# Designing a minibinder against a bacterial response regulator

A protein surface that mixes greasy side chains with polar and charged ones poses an awkward problem: a binder must cover the former without stripping the latter of water and leaving them unpartnered. The site considered here, formed by helix, strand and loop, was such a surface. It belonged to a response regulator from the Terrabacteria group, and the sequence may represent just one domain. All structures and binding outcomes here were computed, and none was measured.

Target sequence: MKSGDFAGVPRGRSVALVSDDLMFASQLQAAMRRARGSFALVVGDAVPQVTTLFVDLNTDPARRLELVATLRTQRPFLEIIGFCHHADRELRRRALALGATRVVNNGALQRVALRLAGVQIGETS

Starting binder sequence: QRSLLDYFREQFALFFRRLDDGDDDDPSFRIVVGPKQFRVSSDLDRRDLEEIVRVLFPPFFDSQQLDSFVRFVRDFLRRRRRRR

Modelled complex:
Amino acid sequence: MKSGDFAGVPRGRSVALVSDDLMFASQLQAAMRRARGSFALVVGDAVPQVTTLFVDLNTDPARRLELVATLRTQRPFLEIIGFCHHADRELRRRALALGATRVVNNGALQRVALRLAGVQIGETS
Amino acid sequence: QRSLLDYFREQFALFFRRLDDGDDDDPSFRIVVGPKQFRVSSDLDRRDLEEIVRVLFPPFFDSQQLDSFVRFVRDFLRRRRRRR
Repeated sequence: MKSGDFAGVPRGRSVALVSDDLMFASQLQAAMRRARGSFALVVGDAVPQVTTLFVDLNTDPARRLELVATLRTQRPFLEIIGFCHHADRELRRRALALGATRVVNNGALQRVALRLAGVQIGETS
Repeated sequence: QRSLLDYFREQFALFFRRLDDGDDDDPSFRIVVGPKQFRVSSDLDRRDLEEIVRVLFPPFFDSQQLDSFVRFVRDFLRRRRRRR
């Protein structure tokens, strides 16, 4: 492992979101803008070539879970992050079993996107 | 007595306000609907805007409400351009 291989500071990260909720789309768009990465809102299942995919499991979860499974088969290394309400533990379990890399709570979405895009908030004492 | 149309106008304005300090050179924001990709800009024509609005907002809009909302979105994007 080279010391210069720092995965926590990516540039040009490309992100897609499968959702029809403008609130979640706004959160991810804002994060990707700060990170100077690209963002695609996908209404449906035609996911473009990206490095990270967020999947909104709050609506139409059966269809979106099928998409997760299909994409994991087609794109073995795609980072797939599902998100849903924190109380939906069975939905979280199912998404992970079908190939999601992670499942996060709705409230963590923007922070997770910023962290993946390598946006650092400087702290000095 | 807020109408659903007024609610969606507010949601659209909040969503696109975050583009106020952007410019056309920033990394792209796209909306993908089936085989089509739309770059969000003031240059979107009316047909593209109707398609985006129809898929992003529930289909309870009648044709007059849809037309009104599409005009609102187009005017909003054009005013954003002029403020630059």

The 84-residue starting minibinder could not be placed on the target with confidence. Each design was made from, and compared with, the reference, meaning the best design up to that point. Mutations always refer to the binder.

## 1. D23G, F29M and G34A

The D23G/F29M/G34A mutant was predicted to bind less avidly than the reference. It removed a loop charge, replaced an aromatic ring in the first strand with a flexible chain, and added a methyl group in another loop. Neither binder had a reliable pose, so contacts could not explain the loss.

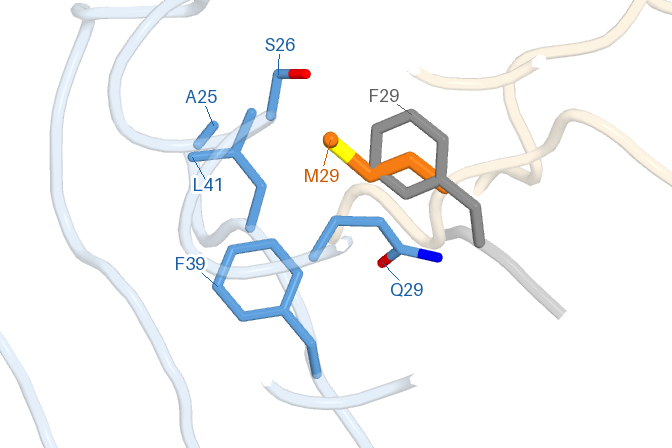
F29M near target A25, Q29 and F39, with the old binder laid onto the new pose; the old side chain is gray, the new one orange and the target's residues blue. Dashes in these pictures mark polar contacts in a single prediction; the discussion ignores those that don't recur across predictions.

## 2. V33D and L56F

Against the target, the V33D/L56F form performed worse than the reference in the predictions. Aspartate, a poor strand former, entered the first strand, and the second helix gained bulk. Either could have hurt, but the placement remained too uncertain to tell.

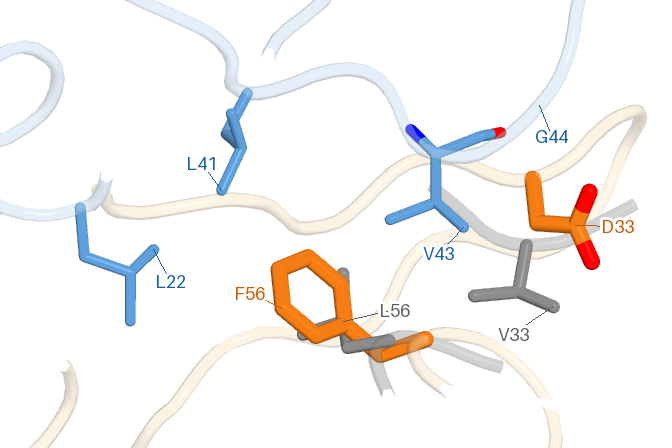
L56F and V33D near target L22, L41 and V43, with the old binder laid onto the new pose.

## 3. Q11E

The Q11E form was expected to grip the target less tightly. It added a negative charge to the first helix with little change in shape, and again there was no dependable pose to interpret.

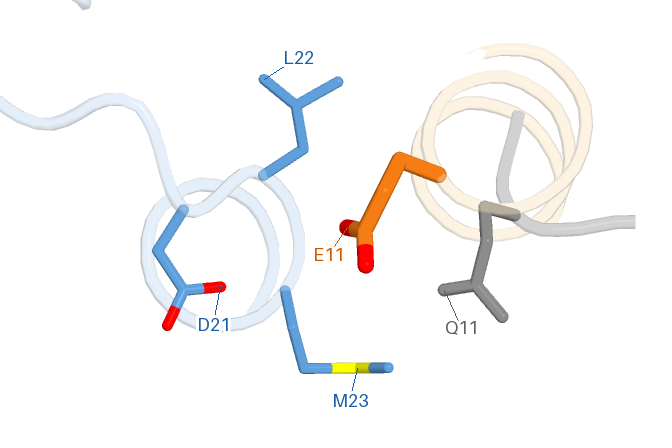
Q11E with target D21, L22 and M23.

## 4. S28P

The S28P mutant was predicted to bind about as well as the reference. Proline removed a backbone NH from the first strand, but with neither binder convincingly docked, the tie said little about that position. The serine stayed.

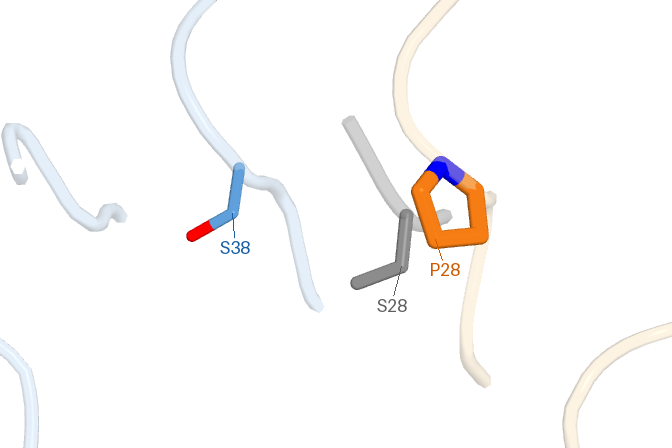
S28P beside target S38.

## 5. P27E, R30V and I31W

The P27E/R30V/I31W form had a worse computed performance than the reference. It made the loop before the first strand more acidic and put two hydrophobic replacements in the strand itself. No trustworthy pose emerged, and the starting binder remained the reference.

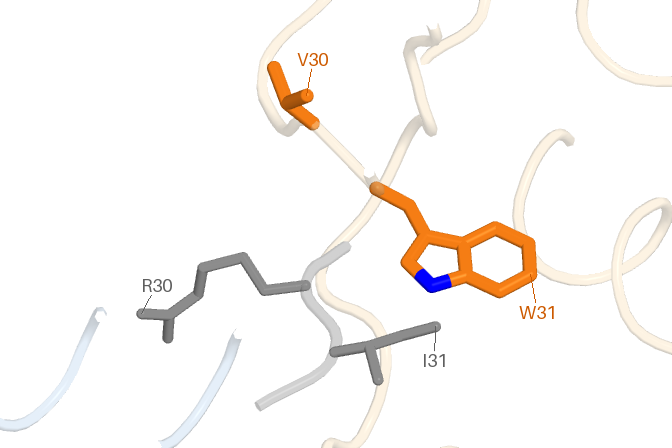
R30V and I31W, with the old binder laid onto the new pose and no target residue close enough to draw.

## 6. F15L

The F15L form was predicted to grip the target far more tightly. The binder now had a credible pose, with L15 of its first helix resting against A25 and Q29 on the target's helix. Leucine probably fitted a space that the larger, rigid phenyl ring could not use well. This design became the reference.

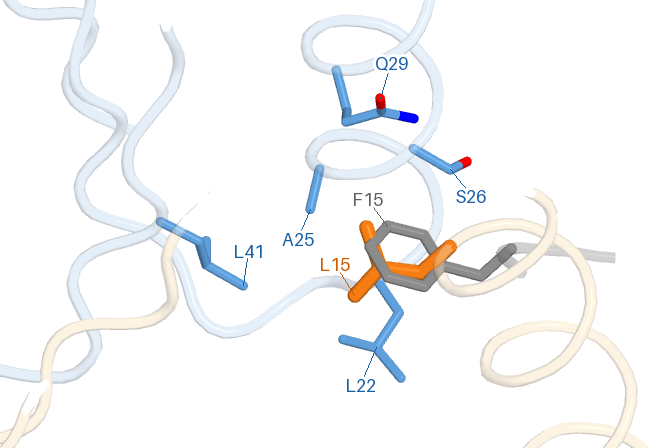
F15L among target L22, A25, S26, Q29 and L41.

## 7. D25V

The D25V mutant was expected to bind far less avidly than the reference. In a binder loop, D25 had formed a hydrogen bond to target R36 involving backbone, whereas valine made no lasting contact. Binder P27 also came away from target R36 and G37. A branched, apolar residue may have disturbed the loop while removing a charge suited to the arginine.

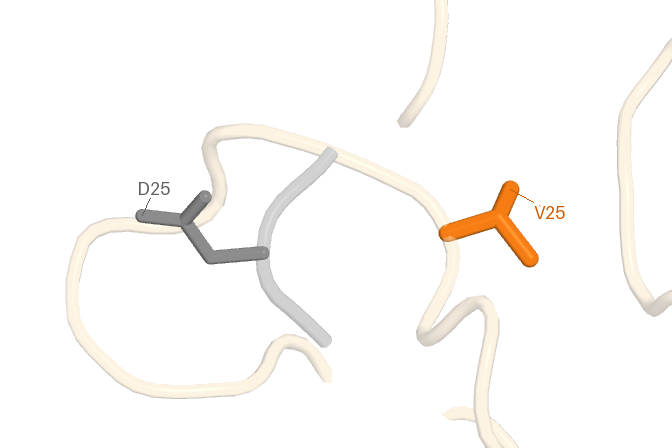
D25V, with the old binder laid onto the new pose and no target residue within drawing range.

## 8. D23E, P35E and V73A

The D23E/P35E/V73A form was predicted to perform better than the reference. Loop residue D23 had only grazed target R33, but the longer E23 formed a salt bridge with target R36. Binder positions 35, in a loop, and 73, in the third helix, had no persistent target contact before or after.

Binder L15 and R17 gained backbone hydrogen bonds to target S26 and R33 respectively, and binder L19 settled against R33, while binder P27 lost its packing. The salt bridge was a plausible contributor, though no mutation was tested alone. All three were carried forward.

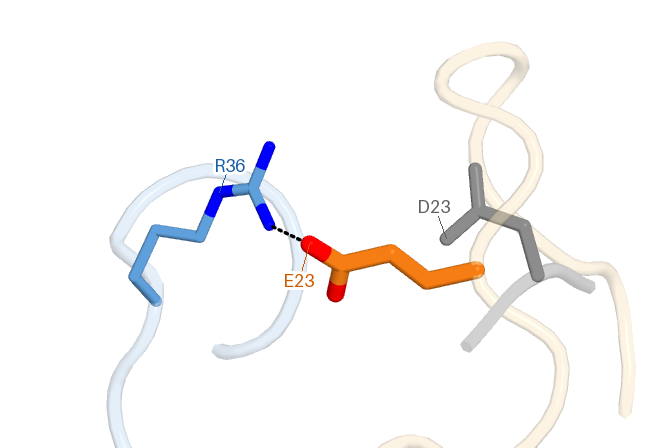
D23E with target R36.

## 9. R80I

The R80I form was modelled as gripping the target far less tightly. Neither residue in the binder's tail contacted the target steadily, so any effect was presumably indirect. Binder I31 gained packing on target L41, but the new L15, R17 and L19 interactions of design 8 disappeared, and binder R18 approached the like-charged target R33. The contacts did not reveal how the tail could cause this.

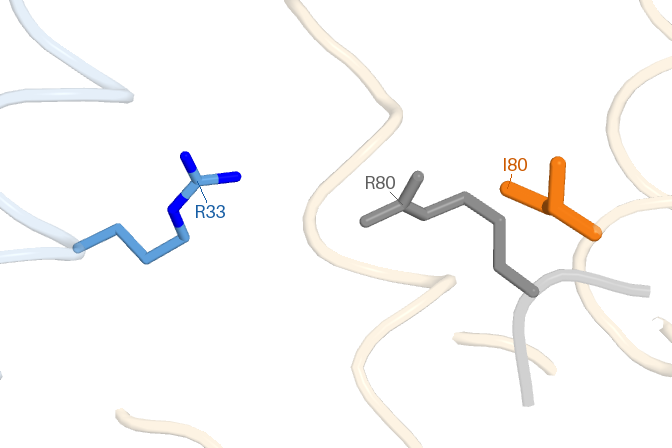
R80I, with target R33 drawn.

## 10. Q11Y and S28G

The Q11Y/S28G mutant was predicted to bind less avidly than the reference. On the first helix, tyrosine packed against target L22 and M23, which glutamine had only brushed. In the strand, glycine kept the backbone bond to target F39 but lost serine's packing on target S38.

Binder V33 gained contact with target V43, while binder L15 lost its bond to target S26 and binder L19 left target R33. Glycine may have loosened the strand or tyrosine may have displaced the helix; the two could not be separated.

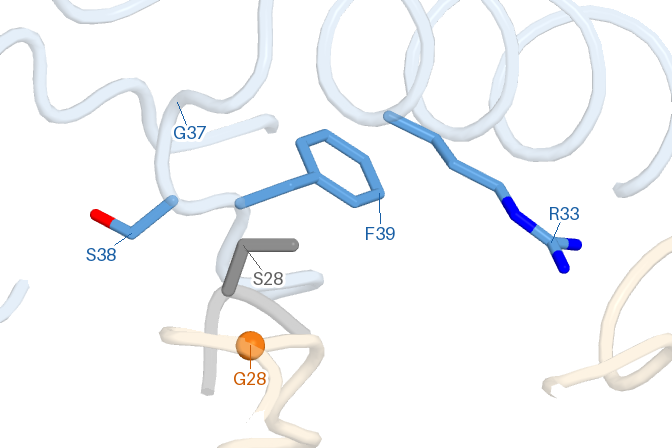
S28G with target R33, G37, S38 and F39.

## 11. L15A

The L15A form performed far worse than the reference in the calculations. Leucine had packed against target A25 and Q29, and with alanine the whole pose became uncertain. Together with the phenylalanine result, this suggested a need for intermediate size, a methyl group being too small to anchor the helix.

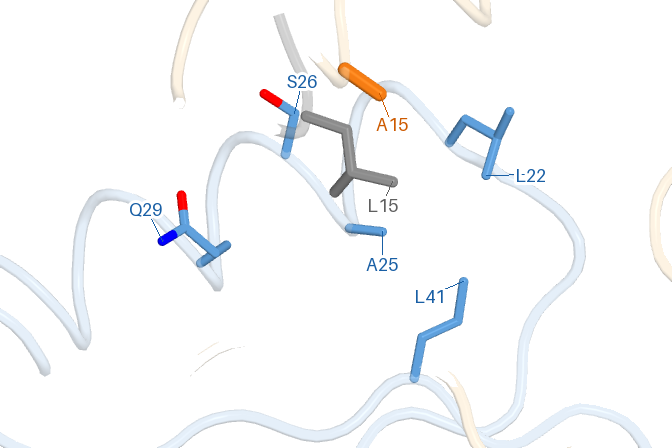
L15A among target L22, A25, S26, Q29 and L41.

## 12. F16M and D21E

The F16M/D21E form was expected to grip the target far less tightly. Neither F16, in the first helix, nor D21, in the following loop, had held a steady target contact, yet the mutant could no longer be placed reliably. They may have supported the binder's own shape, but the interface offered no explanation.

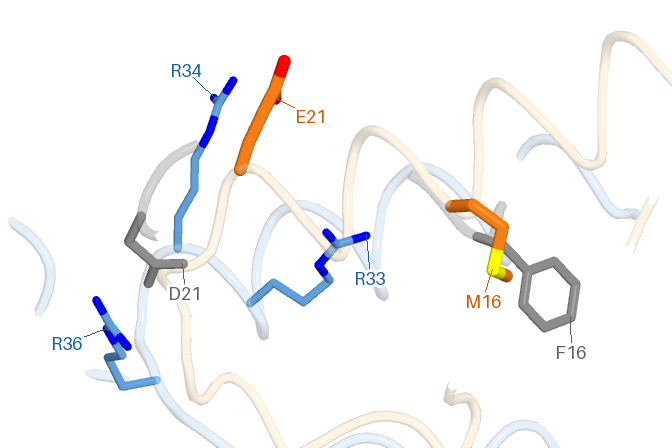
D21E and F16M near target R33, R34 and R36, with the variant laid onto the earlier design's pose.

## 13. F29L

The F29L mutant was predicted to bind far less avidly than the reference. Both side chains packed from the first strand against target Q29 and F39, so a change of partners could not account for the drop. The broad, flat ring probably filled this space better than an aliphatic chain, consistent with the F29M-containing design, although that evidence was weak.

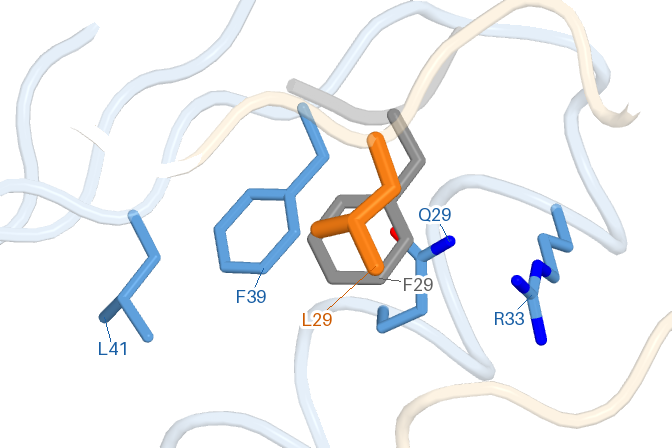
F29L with target Q29, R33, F39 and L41.

## 14. L19R

The L19R form had a poorer predicted performance than the reference. This loop position still lay against target R33, but now brought a positive charge to it, which was probably unfavorable. Elsewhere, binder L56 gained packing on target L41 and binder R30 lost it on target A40.

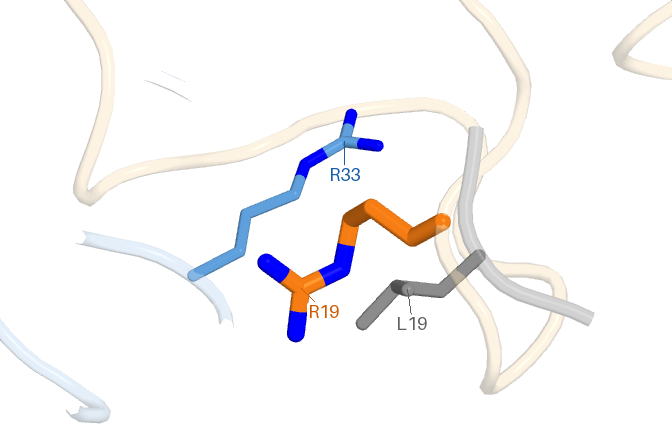
L19R beside target R33, with the old binder laid onto the new pose.

## 15. R30P, Q37M and L56V

The R30P/Q37M/L56V form was computed to grip the target far less tightly, and no reliable pose remained. Binder R30 had paired its backbone with target F39 and L41 and packed on target A40. Binder Q37, in the second strand, had only skimmed target P48, as binder L56 had target L22, L41 and V43. Proline cannot donate a backbone hydrogen bond, which made R30P the likeliest cause, though it was not isolated.

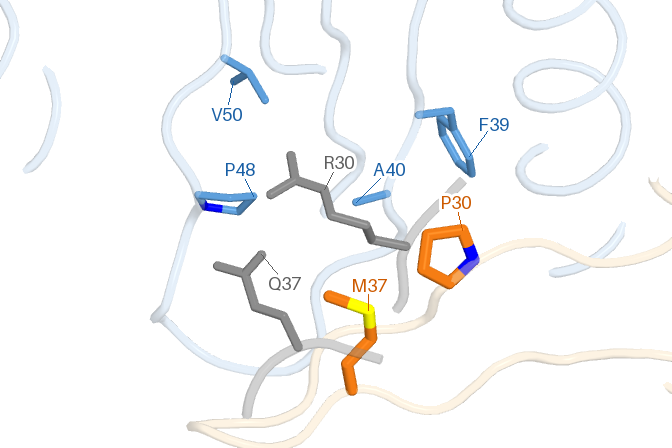
R30P and Q37M with target F39, A40, P48 and V50.

## 16. L14Q and P27S

The L14Q/P27S mutant was predicted to bind more avidly than the reference. Position 14, on the first helix, stayed in marginal contact with target S26. In the loop, serine packed against target R36, where proline had no longer made steady contact. A more flexible loop or a more polar helix surface might have helped, and both mutations were carried forward.

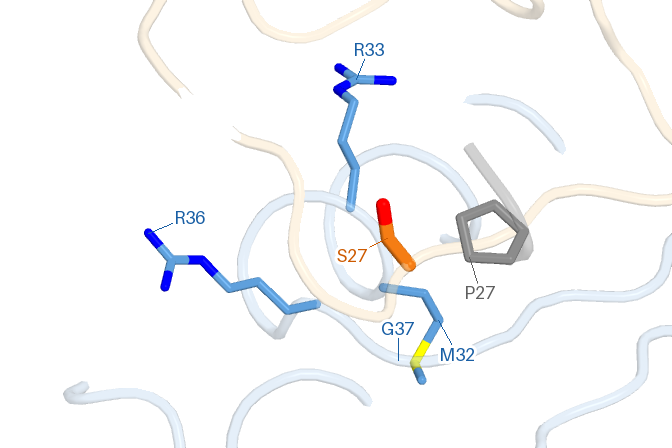
P27S near target M32, R33, R36 and G37, with the old binder laid onto the new pose.

## 17. S28P

On this background, the S28P form was expected to perform worse than the reference. Serine had made backbone bonds with target G37 and F39. Proline kept the F39 bond and packed on target S38 but lost the G37 bond, as its missing NH would suggest.

Binder S27 gained contacts with target R33 and binder Q11 with target L22, but binder R17 and L19 released R33, and binder L15 lost its bond to target S26. The same mutation had probably been neutral in design 4 because there was no settled strand pairing to disturb.

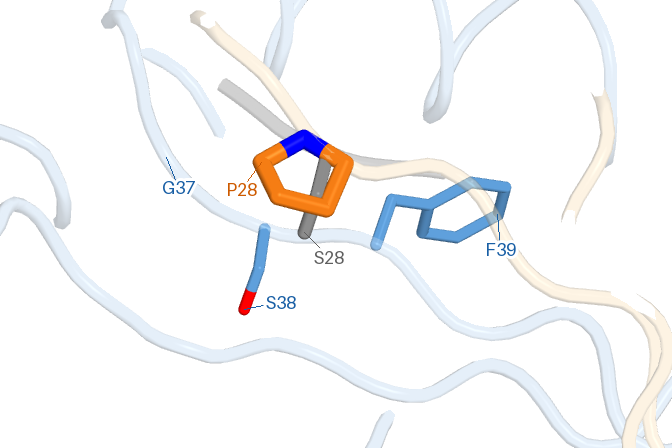
S28P with target G37, S38 and F39.

## 18. Q11E, Q14I and R18G

The Q11E/Q14I/R18G form was predicted to grip the target less tightly. Binder E11 retained only a light touch on target L22, and binder I14 remained marginal to target S26. In the loop, G18 gained a backbone bond to target R33, but binder R17 and L19 lost their hold on it. Binder L15 exchanged its hydrogen bond to target S26 for packing. The loop appeared to have shifted, though no single mutation could be blamed.

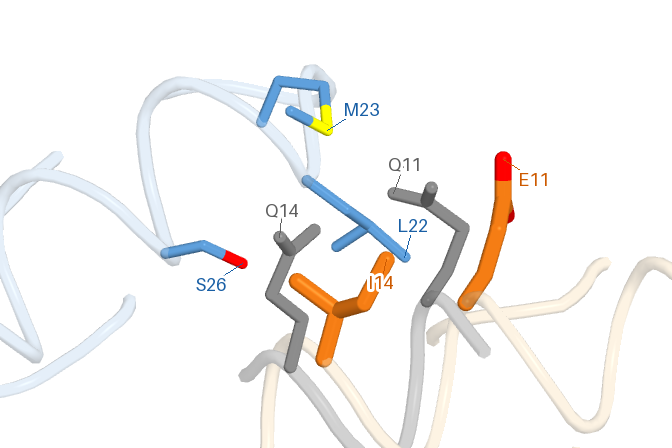
Q11E and Q14I with target L22, M23 and S26.

## 19. L15V

The L15V mutant was expected to bind less avidly than the reference. Valine packed on target L22 and S26 rather than A25 and Q29, and the backbone bond to S26 passed to binder Q14. Shorter than leucine and less comfortable in a helix, valine apparently provided enough bulk to keep a pose, unlike alanine, but seated the helix differently.

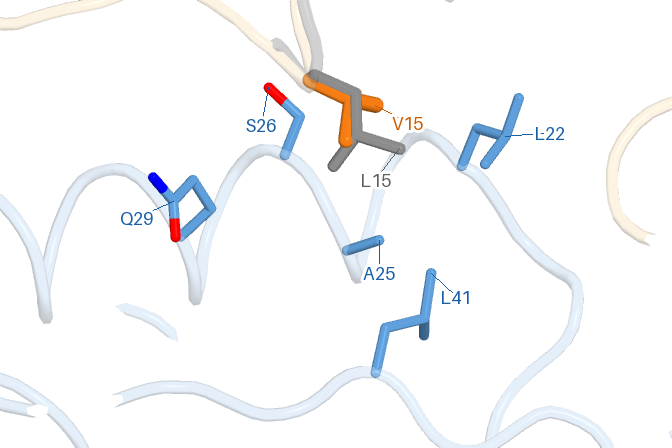
L15V among target L22, A25, S26, Q29 and L41.

## The resulting binder

Design 16 was the best overall, with a confidently modelled interface and far better predicted binding than the start. It carried L14Q, F15L, D23E, P27S, P35E and V73A.

Final binder sequence: QRSLLDYFREQFAQLFRRLDDGEDDDSSFRIVVGEKQFRVSSDLDRRDLEEIVRVLFPPFFDSQQLDSFVRFARDFLRRRRRRR

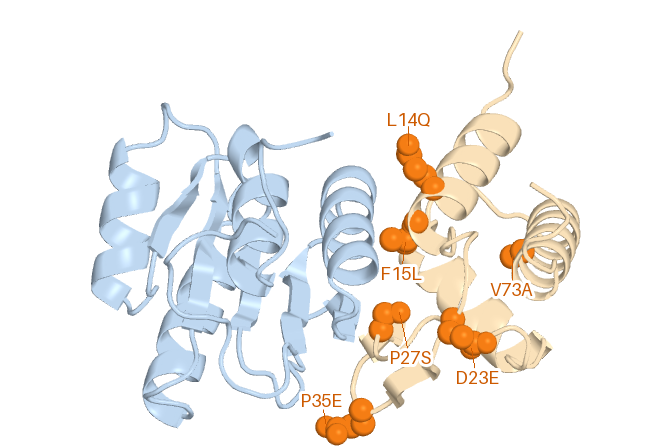
The whole final complex, with the target pale blue, the binder pale orange and side chains that differ from the start as orange spheres.

## What the target wanted

The predictions favored a binder strand paired with the target's strand, through the backbones of binder S28, R30 and V32 and target G37, F39, L41 and V43. Beside this pairing, they favored leucine at binder position 15, against target A25 and Q29, and an aromatic ring at position 29, against target Q29 and F39. Hydrophobic binder residues completed the surface, although their individual preferences were not established: I31 on target L41, V32 on V42 and P48, V33 and V55 on V43, and F57 on L22.

Near the target's arginines, the predictions favored acidic or neutral side chains. Binder L19 lay against target R33, which also bonded to the backbone of binder R17. Target R36 met binder S27 and, in the final model, formed its salt bridge with binder D25 rather than E23.

The predictions argued against proline in the paired strand, a larger or smaller residue at position 15, leucine at 29, a positive charge at 19 and valine in place of D25. They also favored keeping binder R80 and the F16/D21 pair, whose replacement was costly even though they made no steady contact with the target.